The target is a tetratricopeptide repeat protein, or possibly one domain of it. Its site is a mostly helical surface with adjoining loops, mixing aromatic and charged side chains. The binder is a nanobody.

Target sequence: MTTTTDPKFPDVEVQLTGEDGNAFFIVARVRKALERAGHREEAKQFFDQALKGTYDELIQTCMEWVTVH

Starting nanobody: QVQLVESGGGLVQAGDSLRLSCAASGRTSENYVDGWFRQALGKEREFVAVIVWSGRLIYYTDSVKGRFTISRDNAKNTVYLQMNSLKPEDTAVYYCARGDPYYTDNVYDFLDYDYWGQGTQVTVSS

A model of the two together, with the target as the first chain:
């Protein structure tokens, strides 16, 4: 069964670049976007979840939480 | 507060291997990154390798890929740097560092790490 629902915060948008595919840069970008949108507690939850996994799992977590471009 | 202590440095010949250890003590957050940096005489401190606390994310600077391996033993709260096929250009003081990835925007930048060891000298003679 696929999870094709909208992200938790669809109005929070993050641009990911292939040149900087480093996981740490990606999670920091998403964390800051969530914080700027007023979701400080949720940014911590995202951060903890994202860093538990592999790179691919981290990308999936980003897409589950915010709108990724 | 976290204290970091490096060990395992020394004088070796080109082609040799050496294993550095970084023992951590004290309280830390649940999520942290450990990095190895090195500083050759007259040069800026440069990134070598980083590992996340889970061990699932690891990055190296290009010049050490395939020769160096970062790893960790969570039971001992220790991070290792296995350095194989050493070259004279690897000669440097090696530092371990620990940062909170929540606040560390650039894991390659030594300025973003909060805790540092004293450094251990690695000298590779030709």
């Amino acid at each position: 069964m696929t999870t094709t629902t909208d992200p938790k915060f669809p109005d929070v948008e993050v641009q990911l670049t292939g040149e900087d595919g480093n996981a740490f840069f990606i999670v920091a970008r998403v964390r800051k976007a969530l914080e700027r949108a007023g979701h400080r507690e949720e940014a911590k939850q995202f951060f903890d979840q994202a860093l538990k996994g592999t790179y691919d799992e981290l990308i999936q977590t980003c897409m589950e939480w915010v709108t990724v471009h | 507060q976290v204290q970091l202590v490096e060990s395992g440095g020394g004088l070796v010949q080109a082609g040799d291997s050496l294993r550095l250890s970084c023992a951590a003590s004290g309280r830390t957050s649940e999520n942290y990154v450990d990095g190895w940096f090195r500083q050759a005489l007259g040069k800026e401190r440069e990134f070598v390798a980083v590992i996340v606390w889970s061990g699932r994310l690891i990055y190296y600077t290009d010049s050490v890929k395939g020769r160096f391996t970062i790893s960790r033993d969570n039971a001992k709260n220790t991070v290792y740097l296995q350095m194989n096929s050493l070259k004279p250009e690897d000669t440097a003081v090696y530092y371990c560092a620990r940062g909170d990835p929540y606040y560390t925007d650039n894991v390659y930048d030594f300025l973003d790490y909060d805790y540092w060891g004293q450094g251990t000298q690695v000298t590779v003679s030709s």

Every structure and binding outcome here comes from computation, not experiment. Numbering runs sequentially along each chain rather than by an antibody scheme. All substitutions are in the binder, and each round starts from the baseline, the best design so far.

Problem 1. Binder Leu57 in CDR2 rests on target Ala23 and Tyr55, while Asp105 in CDR3 forms salt bridges with target Arg31 and Lys32. Do p.Leu57Gly and p.Asp105Glu cost any binding?

Solution. Yes, predicted binding falls sharply, and no reliable pose emerges. Removing a nonpolar side chain or lengthening the acid could each be responsible.

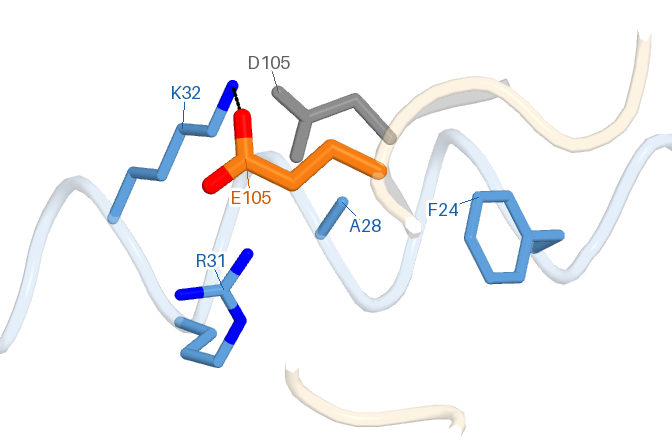
The p.Asp105Glu site, with the old side chain gray, the new one orange, and target Phe24, Ala28, Arg31 and Lys32 blue. These views use one predicted model apiece and draw its polar contacts as dashes; the text counts only contacts that most of the models share.

Problem 2. If p.Leu57Arg alone replaced that leucine on target Ala23 and Tyr55, would the binder lose grip?

Solution. Yes, its modelled grip loosens greatly, leaving its placement uncertain. A charged side chain probably suits this nonpolar patch poorly.

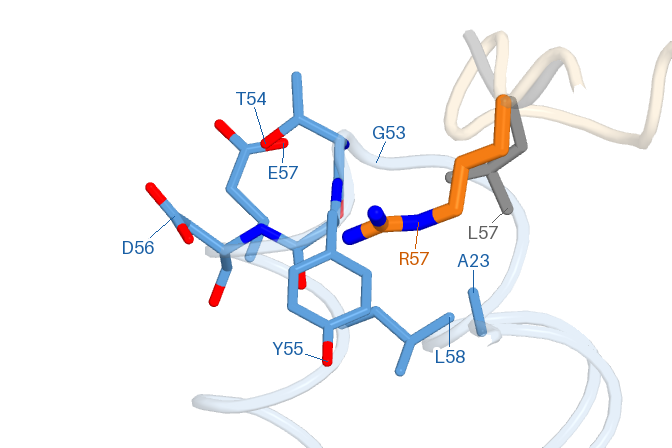
The p.Leu57Arg variant laid onto the earlier pose, near target Ala23 and Tyr55.

Problem 3. In CDR3, Tyr102 lies against target Arg31, Lys44 and Phe47 and hydrogen-bonds to Glu35; binder Asp112 has no steady contact. Do p.Tyr102Trp and p.Asp112Glu leave binding better or worse than the baseline?

Solution. Better, by prediction, and both carry forward. Trp102 gives up the Glu35 bond, keeps the packing and a backbone hydrogen bond to Arg31, and adds target Ala43. Its broader ring plausibly helps, though Glu112, still without steady contact, is not tested separately.

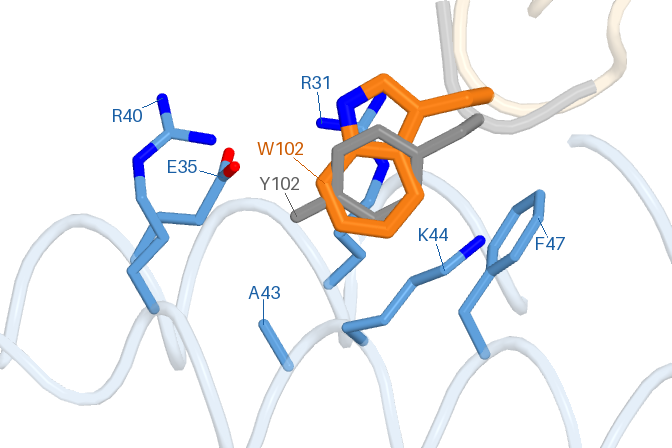
The p.Tyr102Trp site among target Arg31, Glu35, Ala43, Lys44 and Phe47.

Problem 4. Binder Leu57 and Tyr59 cover target Ala23 and Phe24, Trp102 meets target Arg31 and Phe47, and CDR3 Tyr108 hydrogen-bonds to target Asn22. Is binding preserved, improved or reduced following p.Leu57Arg, p.Tyr59Ser, p.Trp102Ser and p.Tyr108Leu?

Solution. Predicted binding is greatly reduced, with no dependable pose. Arg57 is already unfavorable alone, and removing three aromatic side chains may compound that.

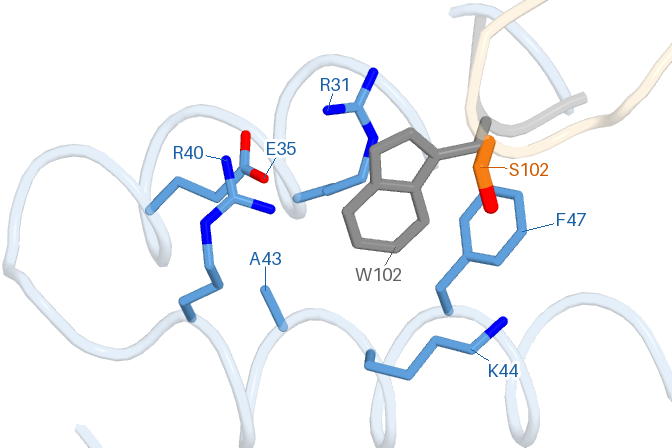
The p.Trp102Ser site overlaid on the earlier pose, beside target Arg31, Lys44 and Phe47.

Problem 5. CDR3 Pro101 sits against target Phe47 and Leu51. Does p.Pro101Tyr leave binding intact?

Solution. No, it severely impairs computed binding, and the binder cannot be placed with confidence. Tyrosine may be too bulky here.

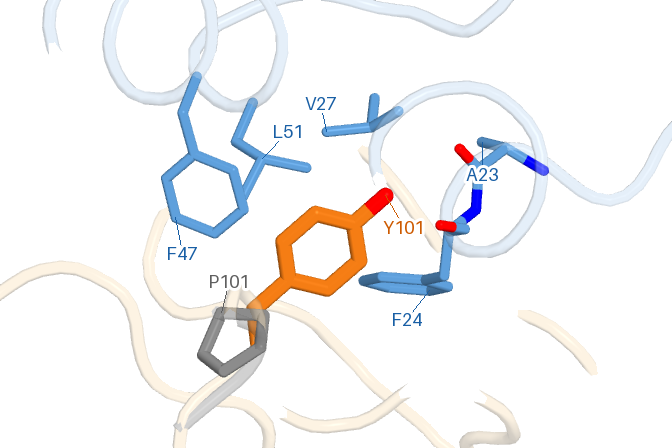
The p.Pro101Tyr variant superimposed on the earlier pose, near target Phe24, Phe47 and Leu51.

Problem 6. CDR2 Arg56 contacts target Gly53 and Thr54 and pairs with Glu57. Binder Pro101 meets target Phe47 and Leu51, while binder Ile58 and Thr104 lack steady contacts. Do p.Arg56Lys, p.Ile58Thr, p.Pro101Ala and p.Thr104Val cost any binding?

Solution. No, predicted binding gains, and all four join the baseline. Lys56 keeps the packing without the salt bridge, Thr58 and Ala101 only graze the target, and Val104 stays clear. Binder Val50, Leu57 and Tyr59 gain target Phe24, Leu51 and Gly21, respectively, while Tyr59 and Tyr108 lose hydrogen bonds. The interface may settle more snugly, but no single substitution can be credited.

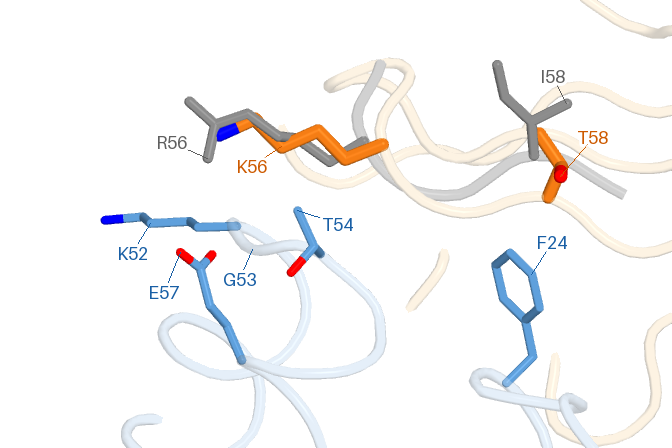
The p.Arg56Lys and p.Ile58Thr sites with target Phe24, Gly53, Thr54 and Glu57.

Problem 7. CDR2 Val50 touches target Phe24. If the p.Val50Leu variant were made, would it lose grip?

Solution. Yes, its grip is expected to loosen. Leu50 has no steady contact, and binder Leu57 and Tyr59 also lose Phe24, suggesting that the longer side chain disturbs the fit around that ring.

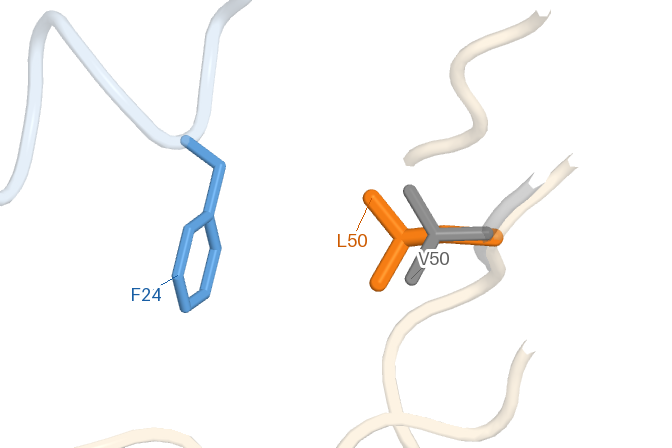
The p.Val50Leu site beside target Phe24.

Problem 8. Binder Val50, Leu57 and Tyr59 surround target Phe24, and Lys56 lies along target Gly53 and Thr54. Is binding better or worse with p.Val50Ala, p.Lys56Val, p.Leu57Phe and p.Tyr59Asp?

Solution. Far worse, as modelled. Phe57 adds target Leu58 and Asp59 hydrogen-bonds to target Asn22, but Ala50 and Val56 scarcely reach their partners. Lost packing may outweigh the additions.

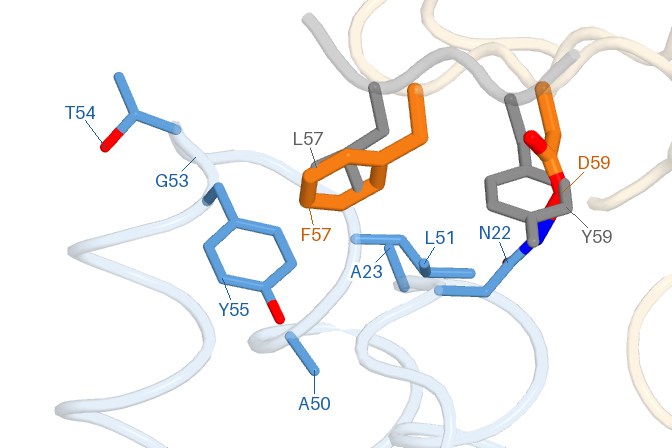
The p.Leu57Phe and p.Tyr59Asp sites near target Asn22, Ala23, Leu51 and Tyr55.

Problem 9. CDR2 Ser54 grazes target Leu51 and Lys52, binder Leu57 and Val107 contact target Phe24, and Asp105 pairs with target Arg31 and Lys32. Is binding preserved, improved or reduced following p.Ser54Thr, p.Leu57Phe, p.Asp105Gly and p.Val107Ala?

Solution. Much reduced, in the prediction. Binder Thr54 bonds to the target's Leu51 backbone and Ala107 retains Phe24, but Phe57 loses that ring and Gly105 forms no salt bridges. The missing charge pairing is one likely contributor.

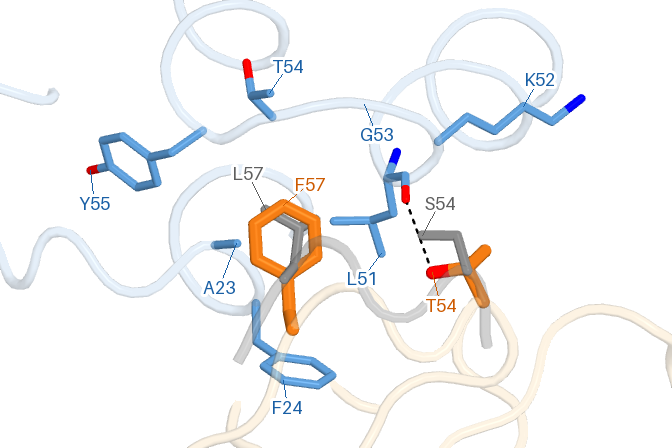
The p.Leu57Phe and p.Ser54Thr sites with target Ala23, Phe24, Leu51 and Tyr55.

Problem 10. Binder Trp102 spans target Arg31, Ala43, Lys44 and Phe47. Does p.Trp102Lys leave binding intact?

Solution. No, predicted binding drops steeply. Lys102 keeps only Phe47. A slender cation probably covers this surface poorly and may be repelled by the target's Arg31 and Lys44.

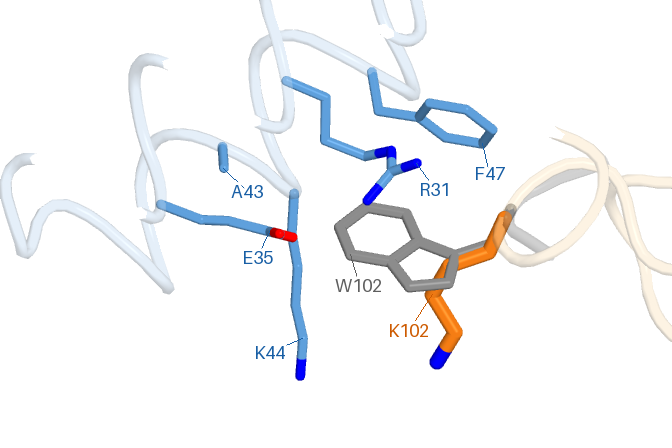
The p.Trp102Lys site among target Arg31, Ala43, Lys44 and Phe47.

Problem 11. Binder Lys56 meets target Gly53 and Thr54, and Tyr59 covers target Gly21, Asn22 and Phe24. Do p.Lys56Tyr and p.Tyr59Arg cost any binding?

Solution. Yes, computed binding declines. Tyr56 adds target Lys52, and Arg59 trades Gly21 for a salt bridge with target Asp20. These contacts do not explain the decline.

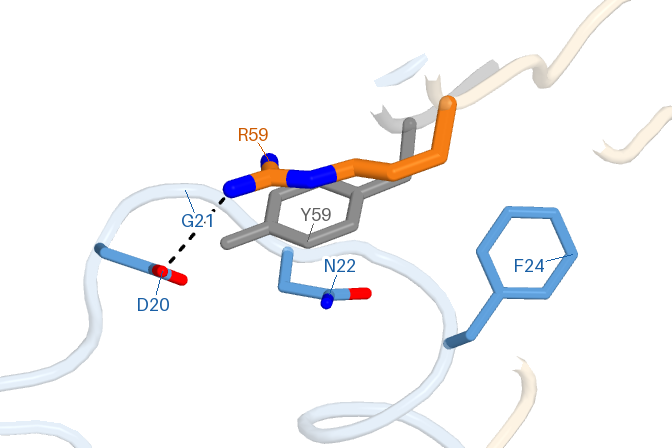
The p.Tyr59Arg site beside target Asp20, Gly21, Asn22 and Phe24.

Problem 12. Binder Leu57 nestles among target Ala23, Phe24, Leu51, Thr54 and Tyr55. Would a p.Leu57Trp variant lose grip?

Solution. Yes, its predicted grip weakens greatly. Trp57 reaches target Leu58 but loses Phe24 and Leu51, and binder Val50 also leaves Phe24. The large ring seems unable to sit where leucine does, so being nonpolar is apparently not enough.

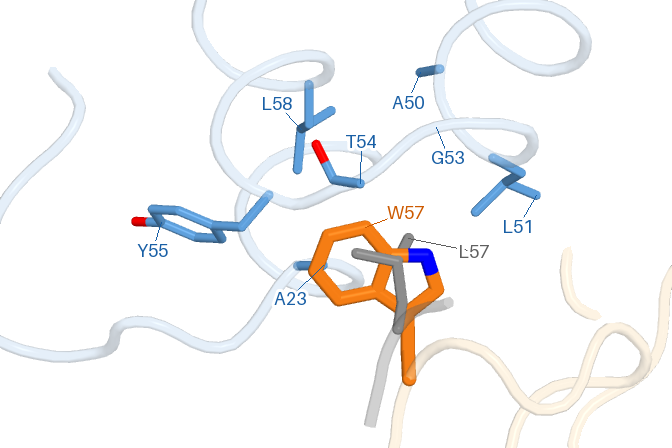
The p.Leu57Trp site near target Ala23, Leu51, Tyr55 and Leu58.

Problem 13. CDR2 Val52 rests on target Phe24. Does p.Val52Ser leave binding better or worse than the baseline?

Solution. Better, as computed, and Ser52 carries forward. It still touches Phe24, so the contacts offer no clear reason.

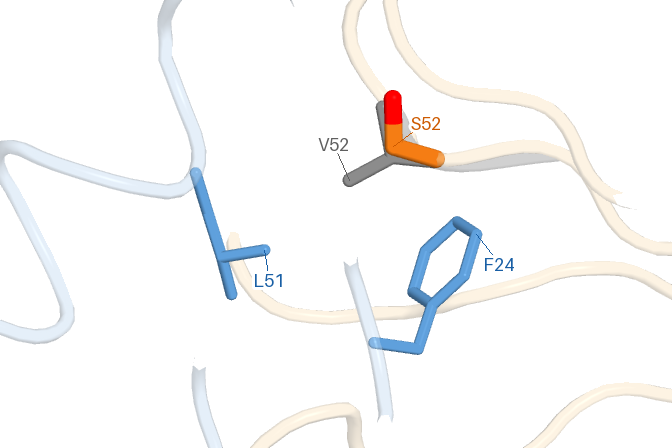
The p.Val52Ser site with target Phe24 and Leu51.

Problem 14. CDR1 Asn31 brushes target Phe47 and Asp48. Binder Val50 and Tyr59 contact target Phe24, which binder Ile51 only grazes. Is binding preserved, improved or reduced following p.Asn31Gln, p.Val50Ile, p.Ile51Leu and p.Tyr59Arg?

Solution. Modelled binding is greatly reduced. Gln31 hydrogen-bonds to Asp48, Ile50 keeps Phe24, and binder Leu51 has no steady contact. Arg59 bonds to target Asp20 and Gly21 but leaves Phe24. The new polar bonds may not repay the lost aromatic packing.

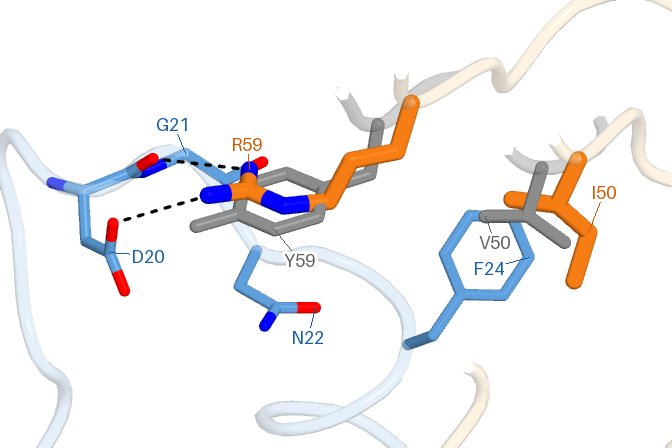
The p.Tyr59Arg and p.Val50Ile sites near target Asp20, Gly21 and Phe24.

Problem 15. CDR1 Thr28 has no lasting contact, and binder Ser52 touches target Phe24. Do p.Thr28Ser and p.Ser52Leu leave binding intact?

Solution. No, predicted binding suffers badly. Ser28 stays off the target, while Leu52 keeps Phe24 and adds target Leu51. Binder Val50, Lys56 and Leu57 lose target Phe24, Thr54 and Leu51, respectively, perhaps reflecting crowding in this particular variant.

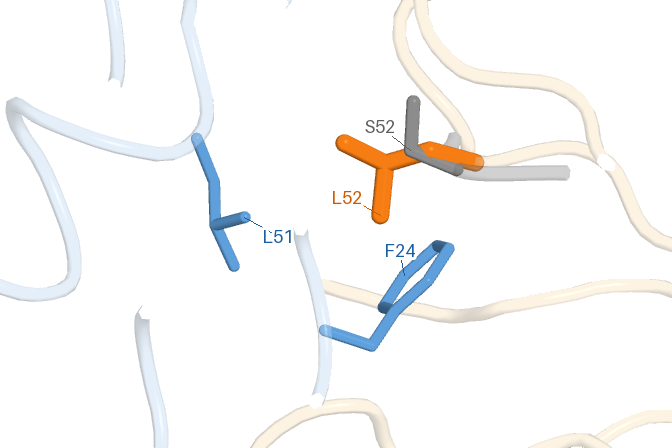
The p.Ser52Leu site beside target Phe24 and Leu51.

Problem 16. CDR1 Glu30 grazes target Lys52, and binder Ser52 meets target Phe24. Trp53 in CDR2 and Phe110 in CDR3 lack steady contacts. Do p.Glu30Ser, p.Ser52Leu, p.Trp53Lys and p.Phe110Pro cost any binding?

Solution. No, predicted binding gains, and all four enter the baseline. Of these, only Leu52 steadily touches the target, at Phe24 and Leu51. Binder Lys56 loses target Thr54 but bonds to the target's Lys52 backbone. Given round 15, leucine's value here seems to depend on the accompanying substitutions.

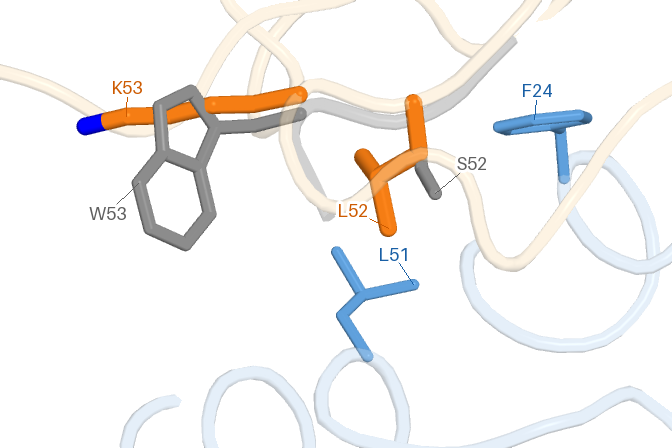
The p.Ser52Leu and p.Trp53Lys sites with target Phe24 and Leu51.

Problem 17. CDR1 Val33 and CDR2 Leu52 touch target Phe24, Lys56 bonds to the target's Lys52 backbone, and Trp102 covers target Arg31, Lys44 and Phe47. Would p.Val33Ile, p.Leu52Ser, p.Lys56Gly and p.Trp102Tyr loosen the grip?

Solution. Yes, the expected grip loosens, so the baseline stands. Ile33 and Ser52 keep Phe24, but Ser52 misses target Leu51 and Gly56 only skims the target. Tyr102 bonds to target Glu35 while losing its backbone bond to Arg31. Several small losses may add up.

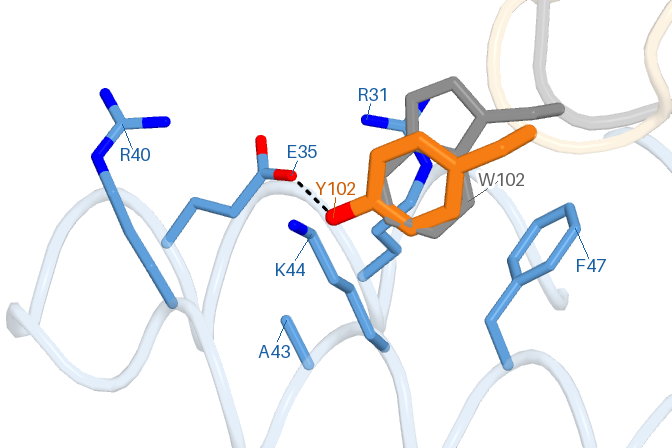
The p.Trp102Tyr site among target Arg31, Glu35, Lys44 and Phe47.

The best design comes from round 16 and builds on rounds 3, 6 and 13. It has a confidently modelled interface and is predicted to bind far better than the start.

Final nanobody: QVQLVESGGGLVQAGDSLRLSCAASGRTSSNYVDGWFRQALGKEREFVAVILKSGKLTYYTDSVKGRFTISRDNAKNTVYLQMNSLKPEDTAVYYCARGDAWYVDNVYDPLEYDYWGQGTQVTVSS

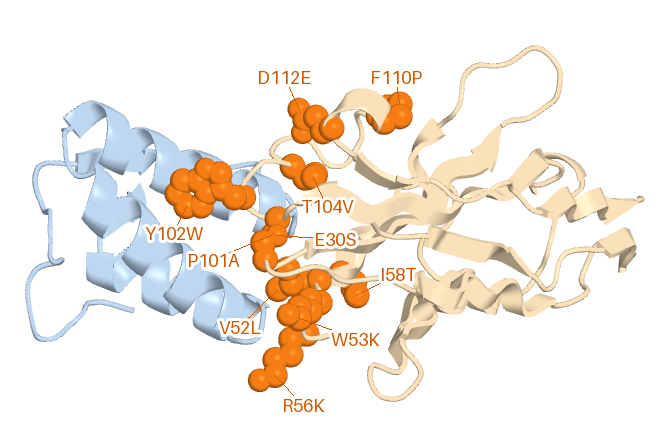
The final complex, with the target pale blue, the binder pale orange, and side chains that differ from the start as orange spheres.

The predictions favor a binder that surrounds target Phe24 with nonpolar side chains, here Val33, Val50, Leu52, Leu57, Tyr59 and Val107. Size matters: valine is preferred to leucine at binder position 50, and leucine to tryptophan or arginine at 57. Position 52 accepts serine or, in a suitable background, leucine.

In CDR3, they favor a broad aromatic at 102 against target Arg31, Lys44 and Phe47, with a small residue at 101. Every baseline also keeps Asp105 facing target Arg31 and Lys32, and the final design rests Asn106 and Tyr108 on target Phe25, though none of these is tested alone. The predictions disfavor bulk at 101, positive charge at 57 or 102, and, less certainly, replacing Tyr59 with a charged residue, even when new polar bonds appear.